# Nanobody changes at an archease interface

The target was archease from a candidate-phylum bacterium, and the binder was a 115-residue nanobody (VHH).

Target sequence: MEYRLLDDTGDLGIEVKGEDFSKLFENLGNSIYDIMLKREDVFISKIERDTLKEDSLEDLLIKFSNMIIYKLECKRFVGKIVKADFKKSKKFFVVDYKIFGERFVPSRHFIKNVFKAATYHNFEMVEDEKYKKVKIYFDL

Starting nanobody: QVQLQESGGGLVQAGGSLRLSCAVSGISVSYFLMYWYRQAPGKQRELVAIIWRGGPTDYADSAKGRFTISRDNTKNTVYLQMDNLKPEDTAVYYCNALLGLRNYWGQGTQVTVSS

In silico complex, binder last:
């Protein structure tokens, strides 16, 4: 299990870990899809990919999370596998992502939960030699 | 307290039309991902139509071209317009609303299509 649900009133939080930042982004993305939908019913026929850039890691993590929510709600894209490649340049934090999945199919896909947005509320990040950890809360 | 109340079901001849309504109370319908499901006797419940919070709609193959889901925010109501009804559309139709972790169901309304 790559994530842990956090007990909170009115909002849903998740705690996600990774060995490095690339794995952290991958685990975060996969966790969000696992919470939102029944991933075992999703097939792979399409890849959504792009590069996201921000001045801070917190902003990048929140932007990445909101991108996933946007793709479901607005593009009706359902993700099965998230891959990510994280880079830090002098001034920027960058993630190149690929999301393997497909267009929503009403007869086959099941939406378990919907979110309005990932928020900065109670955001936490821990970094040490062994792992990176993030807590992110979602508005419902 | 959020509650869903379906109405508009009944008996109709094949080729006819019905409009189902799902009145939502307690919170604005615009916050929900809204569904219509149906369940025929001895069958599993199946999705018929979905209206996403932003307005896009999707339909099961059996409903495409004949059924239309819509939302009226001023009446806080979701509709299912069913045209060119067939006997195989006979089922109890359920309204379903999803917000975050919470899933709300109506009691269902019977639609019976005679040949």
């Amino acid at each position: 299990m790559e994530y842990r649900l956090l007990d909170d009133t009115g909002d849903l939080g998740i705690e996600v870990k990774g060995e490095d930042f690339s794995k952290l982004f991958e685990n975060l993305g996969n966790s969000i899809y696992d919470i939102m939908l029944k991933r075992e019913d999703v097939f792979i026929s399409k890849i959504e990919r792009d590069t996201l850039k921000e001045d801070s890691l917190e902003d990048l993590l929140i932007k990445f999370s909101n991108m996933i929510i946007y793709k479901l709600e607005c593009k009706r894209f359902v993700g099965k596998i998230v891959k990510a490649d994280f880079k830090k340049s002098k001034k920027f934090f960058v993630v190149d992502y690929k999301i393997f999945g497909e267009r929503f199919v009403p007869s086959r896909h099941f939406i378990k939960n919907v979110f309005k947005a990932a928020t900065y509320h109670n955001f936490e990040m821990v970094e040490d030699e062994k792992y990176k950890k993030v807590k992110i809360y979602f508005d419902l | 307290q959020v509650q869903l109340q379906e109405s508009g079901g009944g008996l109709v001849q094949a080729g006819g039309s019905l409009r189902l309504s799902c009145a939502v109370s307690g919170i604005s319908v615009s916050y929900f991902l809204m569904y219509w499901y149906r369940q025929a006797p001895g069958k599993q419940r199946e999705l018929v139509a979905i209206i996403w919070r932003g307005g896009p709609t999707d339909y099961a193959d059996s409903a495409k071209g004949r059924f239309t889901i819509s939302r009226d925010n001023t009446k806080n109501t979701v509709y299912l317009q069913m045209d060119n009804l067939k006997p195989e559309d006979t089922a109890v139709y359920y309204c379903n609303a999803l917000l975050g972790l919470r899933n709300y169901w109506g009691q269902g309304t019977q639609v019976t299509v005679s040949s």

The target site comprised helical Leu72, Glu73 and Cys74, strand residues Arg103 and Lys116, and loop residues Arg76, Phe104, Pro106, Ile111 through Phe115, and Leu140. Numbering is sequential along each chain, not by an antibody scheme.

All structures and effects on binding were computed, not measured. Each candidate was made from, and compared with, the best design so far, called the baseline.

## L101E

When introduced into the nanobody, L101E improved predicted binding. Leu101 in CDR3 had packed against target Leu12 and Asn113, whereas the glutamate made a backbone hydrogen bond to Asn113. Framework Leu47 also lost contact with target Pro106. The new bond may have outweighed the lost packing, and this candidate became the baseline.

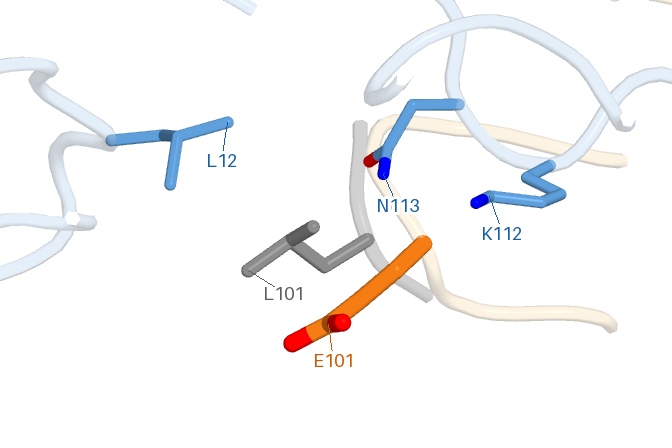
L101E beside target Leu12, Lys112 and Asn113, with the old side chain gray, the new one orange and target residues blue. Here and below, any dashes link polar atoms that lie close in one sampled model; the text counts only contacts that most of the models share.

## Y31R

Upon Y31R, the complex was predicted to form more readily. Tyr31 in CDR1 had no stable contact, but arginine hydrogen-bonded to the backbone of Leu140, the last residue of the target chain. Its long, flexible side chain probably helped it reach this partner. The change was carried forward.

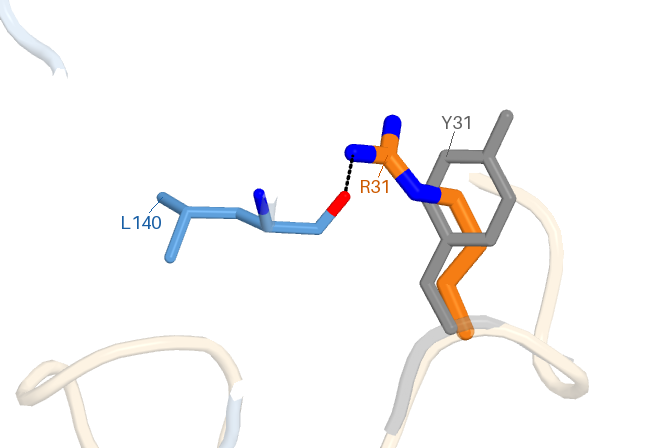
Y31R near target Leu140.

## L99R

For L99R, the predicted result was a large loss in binding relative to the baseline. Either side chain at this CDR3 position packed against target Leu140. Although binder Leu47 regained target Pro106, hydrogen bonds disappeared from binder Arg31, Gly100 and Glu101 to target Leu140, Val114 and Asn113, respectively. In this background, arginine seemed to unsettle its neighbours.

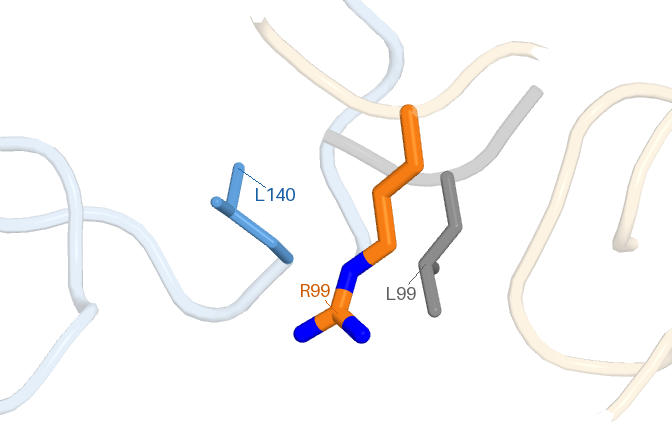
L99R next to target Leu140.

## R31T + L33F + Y35N + R53Y

In the model, R31T + L33F + Y35N + R53Y looked like a much worse binder than the baseline. It could not be placed reliably on the target. In CDR1, Arg31 had bonded to target Leu140, Leu33 had packed against Ile111 and Val114, and Tyr35 had grazed Ile111. Arg53 in CDR2 had formed a salt bridge with target Glu73, packed against Val114 and Lys116, and hydrogen-bonded to the Phe115 backbone. No single change could be blamed.

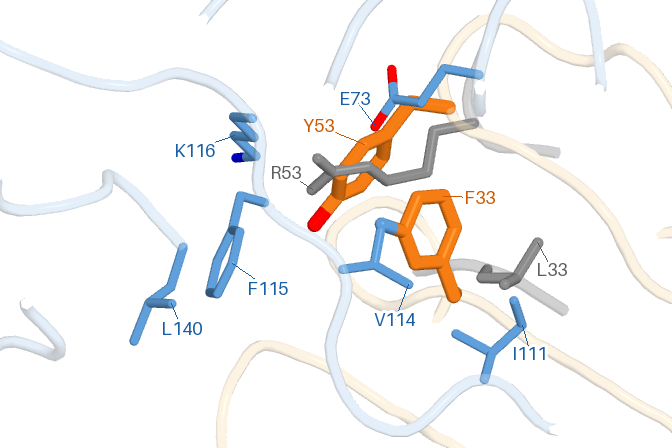
R53Y and L33F with target Glu73, Ile111, Val114 and Lys116.

## R53Q + D58I + Y59F + L98M

R53Q + D58I + Y59F + L98M was expected to leave the nanobody far less able to bind. No dependable pose emerged. The CDR2 changes removed the charges that paired Arg53 with target Glu73, and Asp58 with target Arg76 and Arg103, a plausible cost. Binder Tyr59 had only brushed target Pro106, while Leu98 in CDR3 had rested on target Ile111 and Val114.

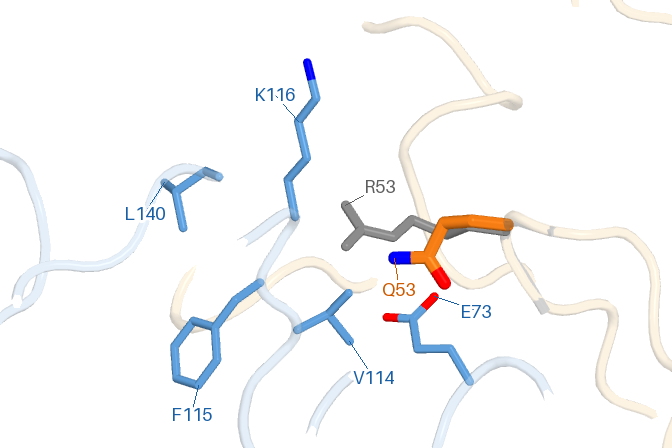
R53Q laid onto the baseline pose, near target Glu73, Val114 and Lys116.

## R53L

Per the model, R53L probably lowered affinity sharply. Leucine kept the packing against target Val114 but lost arginine's contacts with Glu73, Phe115 and Lys116. Binder Leu98 also came away from target Val114. The loss may have arisen because nothing replaced the polar links.

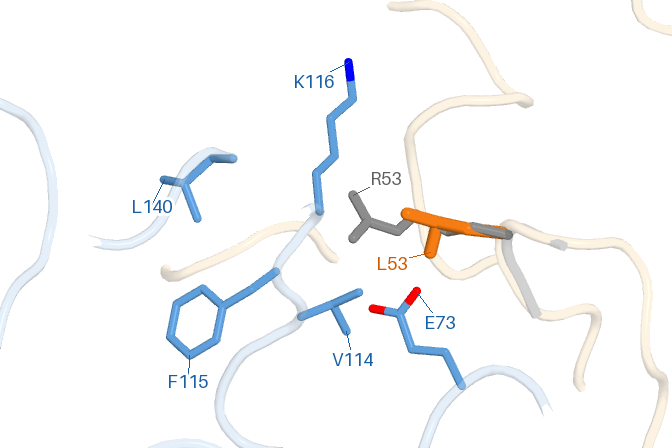
R53L among target Glu73, Val114, Phe115 and Lys116.

## S30D + R53F + L99R + E101S

Introduced together, S30D + R53F + L99R + E101S severely impaired predicted binding. Ser30 in CDR1 had made no lasting contact, whereas binder Arg53, Leu99 and Glu101 had engaged target Glu73, Leu140 and Asn113, respectively. Phenylalanine could not preserve the salt bridge, but the pose was too uncertain to reveal a cause.

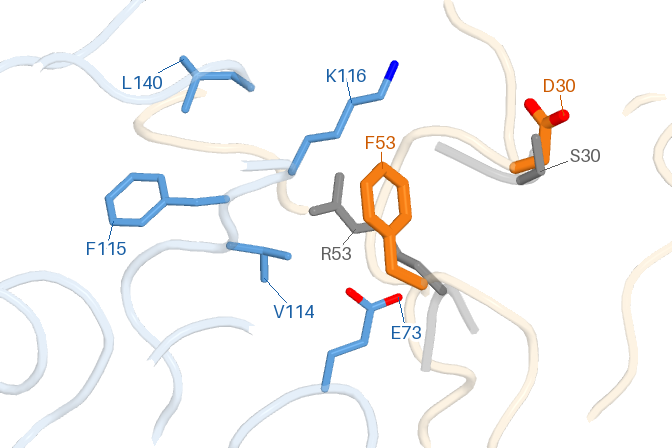
R53F and S30D with target Glu73, Val114, Lys116 and Leu140.

## I50K

Upon I50K, the modelled complex formed far less readily. Ile50 in CDR2 had packed against target Phe104, and the lysine candidate had no reliable pose. Placing a charge against that aromatic ring likely cost hydration without supplying a partner.

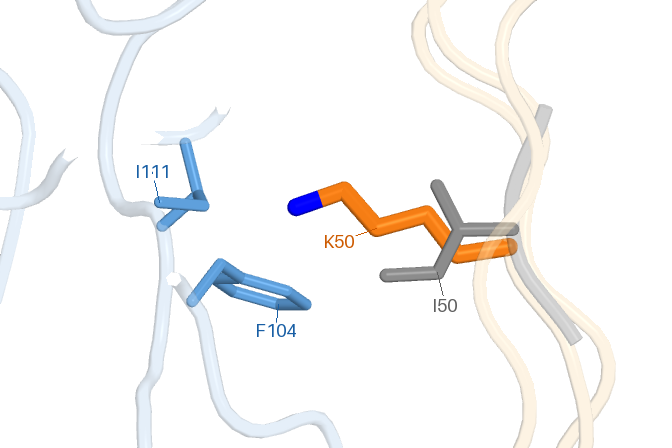
I50K beside target Phe104 and Ile111.

## D58Q + L98Y + L99F + G100A

Predicted binding for D58Q + L98Y + L99F + G100A fell far below the baseline. Its placement was uncertain. Binder Asp58 lost the charge behind its salt bridges, and CDR3 grew bulkier where Leu98 had met target Ile111 and Val114, Leu99 had met Leu140, and Gly100 had bonded backbone to backbone with Val114. Lost attraction, crowding or both could have been responsible.

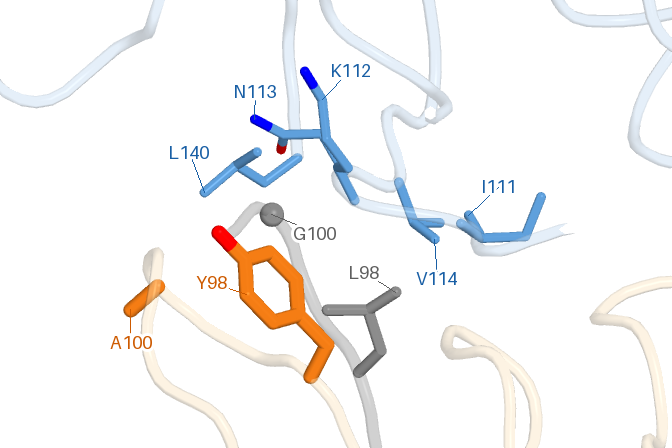
L98Y and G100A laid onto the baseline pose, near target Ile111, Asn113 and Val114.

## R53L + G54A + L99R + E101S

The R53L + G54A + L99R + E101S candidate looked like a better binder in the model. Binder Leu53 gave up the salt bridge and the bond to target Phe115, but packed against Val114 and Lys116 and made a backbone hydrogen bond to Glu73. Neighbouring Ala54 also made one to Glu73, where glycine had lacked a stable contact. In CDR3, Arg99 kept the packing against target Leu140, and Ser101 kept the backbone bond to Asn113.

R53L and L99R had each fared badly alone, so their effects depended on context. Alanine may have steadied CDR2 in a shape that let backbone bonds replace the salt bridge, although no candidate isolated G54A. All four changes entered the baseline.

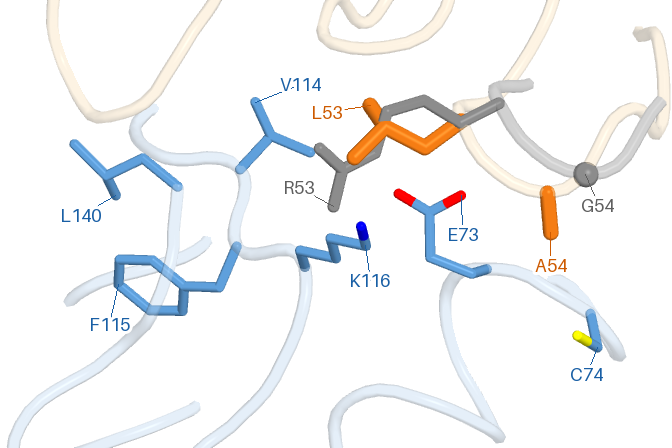
R53L and G54A near target Glu73, Cys74, Val114 and Lys116.

## Y35Q + I50V + Y59L + S101F

Y35Q + I50V + Y59L + S101F was predicted to leave the nanobody much less able to bind. Binder Gln35 lost the faint contact with target Ile111, the shorter Val50 scarcely reached Phe104, and Leu59 still brushed Pro106. Binder Phe101 exchanged the Asn113 bond for packing against target Asp7 and Leu12.

Elsewhere, binder Leu47, Leu53 and Asp58 gained packing against target Pro106, Glu73 and Phe104, respectively. That apparently did not compensate for the losses, which included the backbone bonds from binder Ala54 to target Glu73 and binder Thr57 to target Arg76.

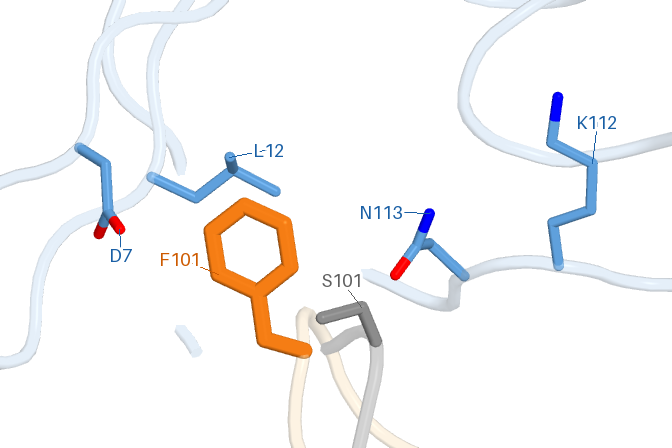
S101F with target Asp7, Leu12, Lys112 and Asn113.

## W52R

According to the model, W52R probably reduced affinity greatly. Trp52 in CDR2 had packed against target Leu72, Glu73, Arg76, Phe104 and Ile111, and with arginine no convincing pose remained. A flexible, charged chain presumably could not replace the broad ring, especially beside the target's positive Arg76.

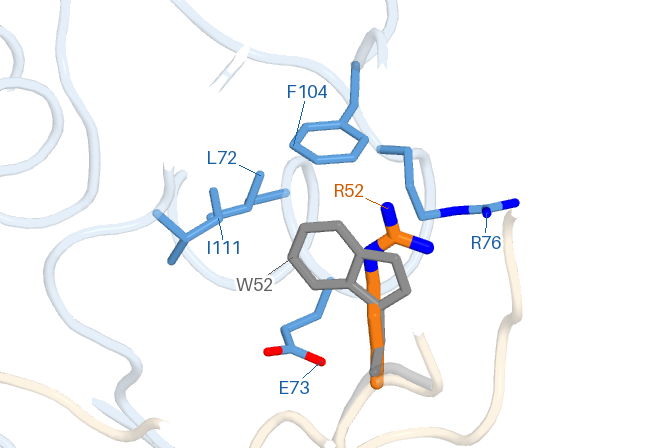
W52R laid onto the baseline pose, among target Leu72, Glu73, Arg76, Phe104 and Ile111.

## L33V + I50G + L98F + S101Y

When introduced, L33V + I50G + L98F + S101Y strongly impaired modelled binding. The pose was unresolved. Binder Leu33 and Leu98, which had shared target Ile111 and Val114, became smaller and larger, respectively. Glycine removed the side chain facing target Phe104, and tyrosine added bulk at the Asn113 bond. The hydrophobic fit may have suffered, but the effects could not be separated.

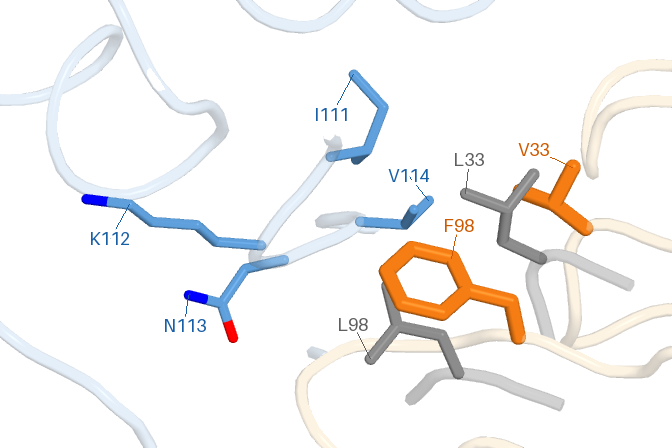
L98F and L33V around target Ile111, Lys112, Asn113 and Val114.

## Y59L

Upon Y59L, the complex was predicted to form about as readily as before. Tyrosine and leucine both only skimmed target Pro106, suggesting that this CDR2 side chain contributed little. The baseline kept Tyr59.

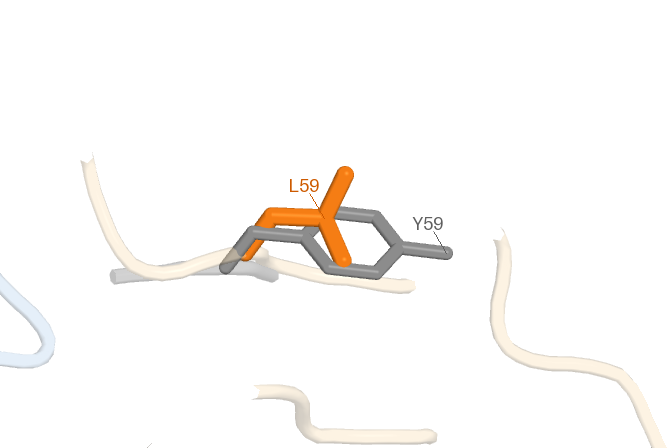
Y59L, with no target residue close enough to be drawn.

## W52L + P56V + D58Q + G100S

For W52L + P56V + D58Q + G100S, the computed result was a large loss of binding. No trustworthy pose was found. The changes shrank binder Trp52, replaced Pro56 where it lay against target Arg76, neutralized Asp58, and added a side chain where Gly100 bonded to target Val114. Any of these could have contributed.

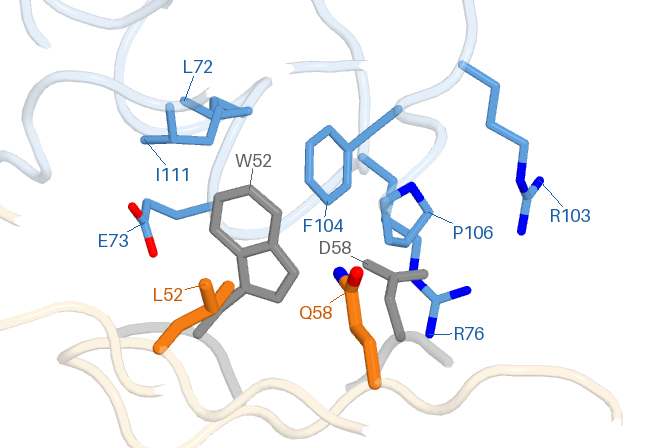
W52L and D58Q with target Leu72, Arg76, Arg103, Phe104 and Ile111.

## D58K

The D58K candidate looked like a far weaker binder in the prediction. Binder Asp58 had formed salt bridges with target Arg76 and Arg103. Lysine reversed the charge, likely turning attraction into repulsion, and no reliable pose resulted.

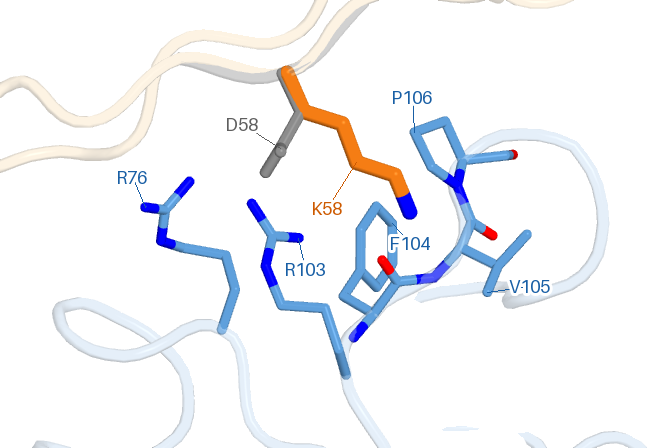
D58K laid onto the baseline pose, near target Arg76, Arg103 and Phe104.

## Final design and target preferences

The best design was the R53L + G54A + L99R + E101S candidate, which differed from the start by Y31R + R53L + G54A + L99R + L101S. It was predicted to bind far better than the starting nanobody, and its interface was modelled with confidence.

Final nanobody: QVQLQESGGGLVQAGGSLRLSCAVSGISVSRFLMYWYRQAPGKQRELVAIIWLAGPTDYADSAKGRFTISRDNTKNTVYLQMDNLKPEDTAVYYCNALRGSRNYWGQGTQVTVSS

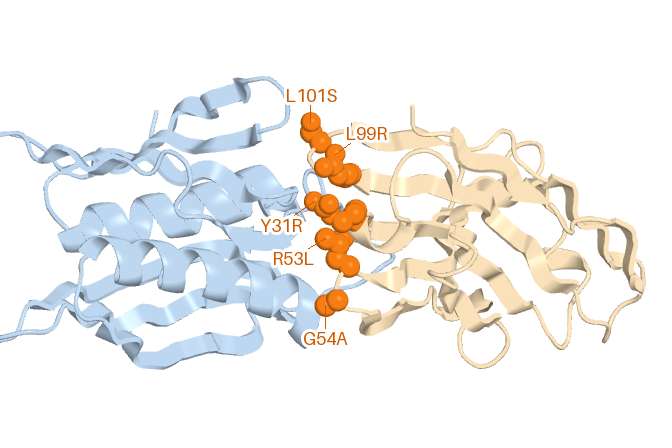
The final complex, with the target pale blue, the binder pale orange and side chains that differ from the start as orange spheres.

The predictions favored a CDR2 core with aliphatic Ile50 against target Phe104, the broad ring of Trp52 beside it, and acidic Asp58 facing target Arg76 and Arg103. A positive charge at any of these binder positions was strongly disfavored. Binder Leu33 and Leu98 covered target Ile111 and Val114, though neither was changed alone.

Around this core, the predictions favored hydrogen bonds. Binder Arg31 reached the target Leu140 backbone despite the like charge of nearby target Lys116. Gly100 bonded to target Val114, and polar glutamate or serine at binder position 101 accompanied a backbone bond to target Asn113. Target Glu73 was served either by the Arg53 salt bridge or by backbone bonds from Leu53 and Ala54, while binder position 59 tolerated leucine. The results argued against trading these bonds for packing, and against making R53L or L99R alone, since both were favored only together with G54A + E101S.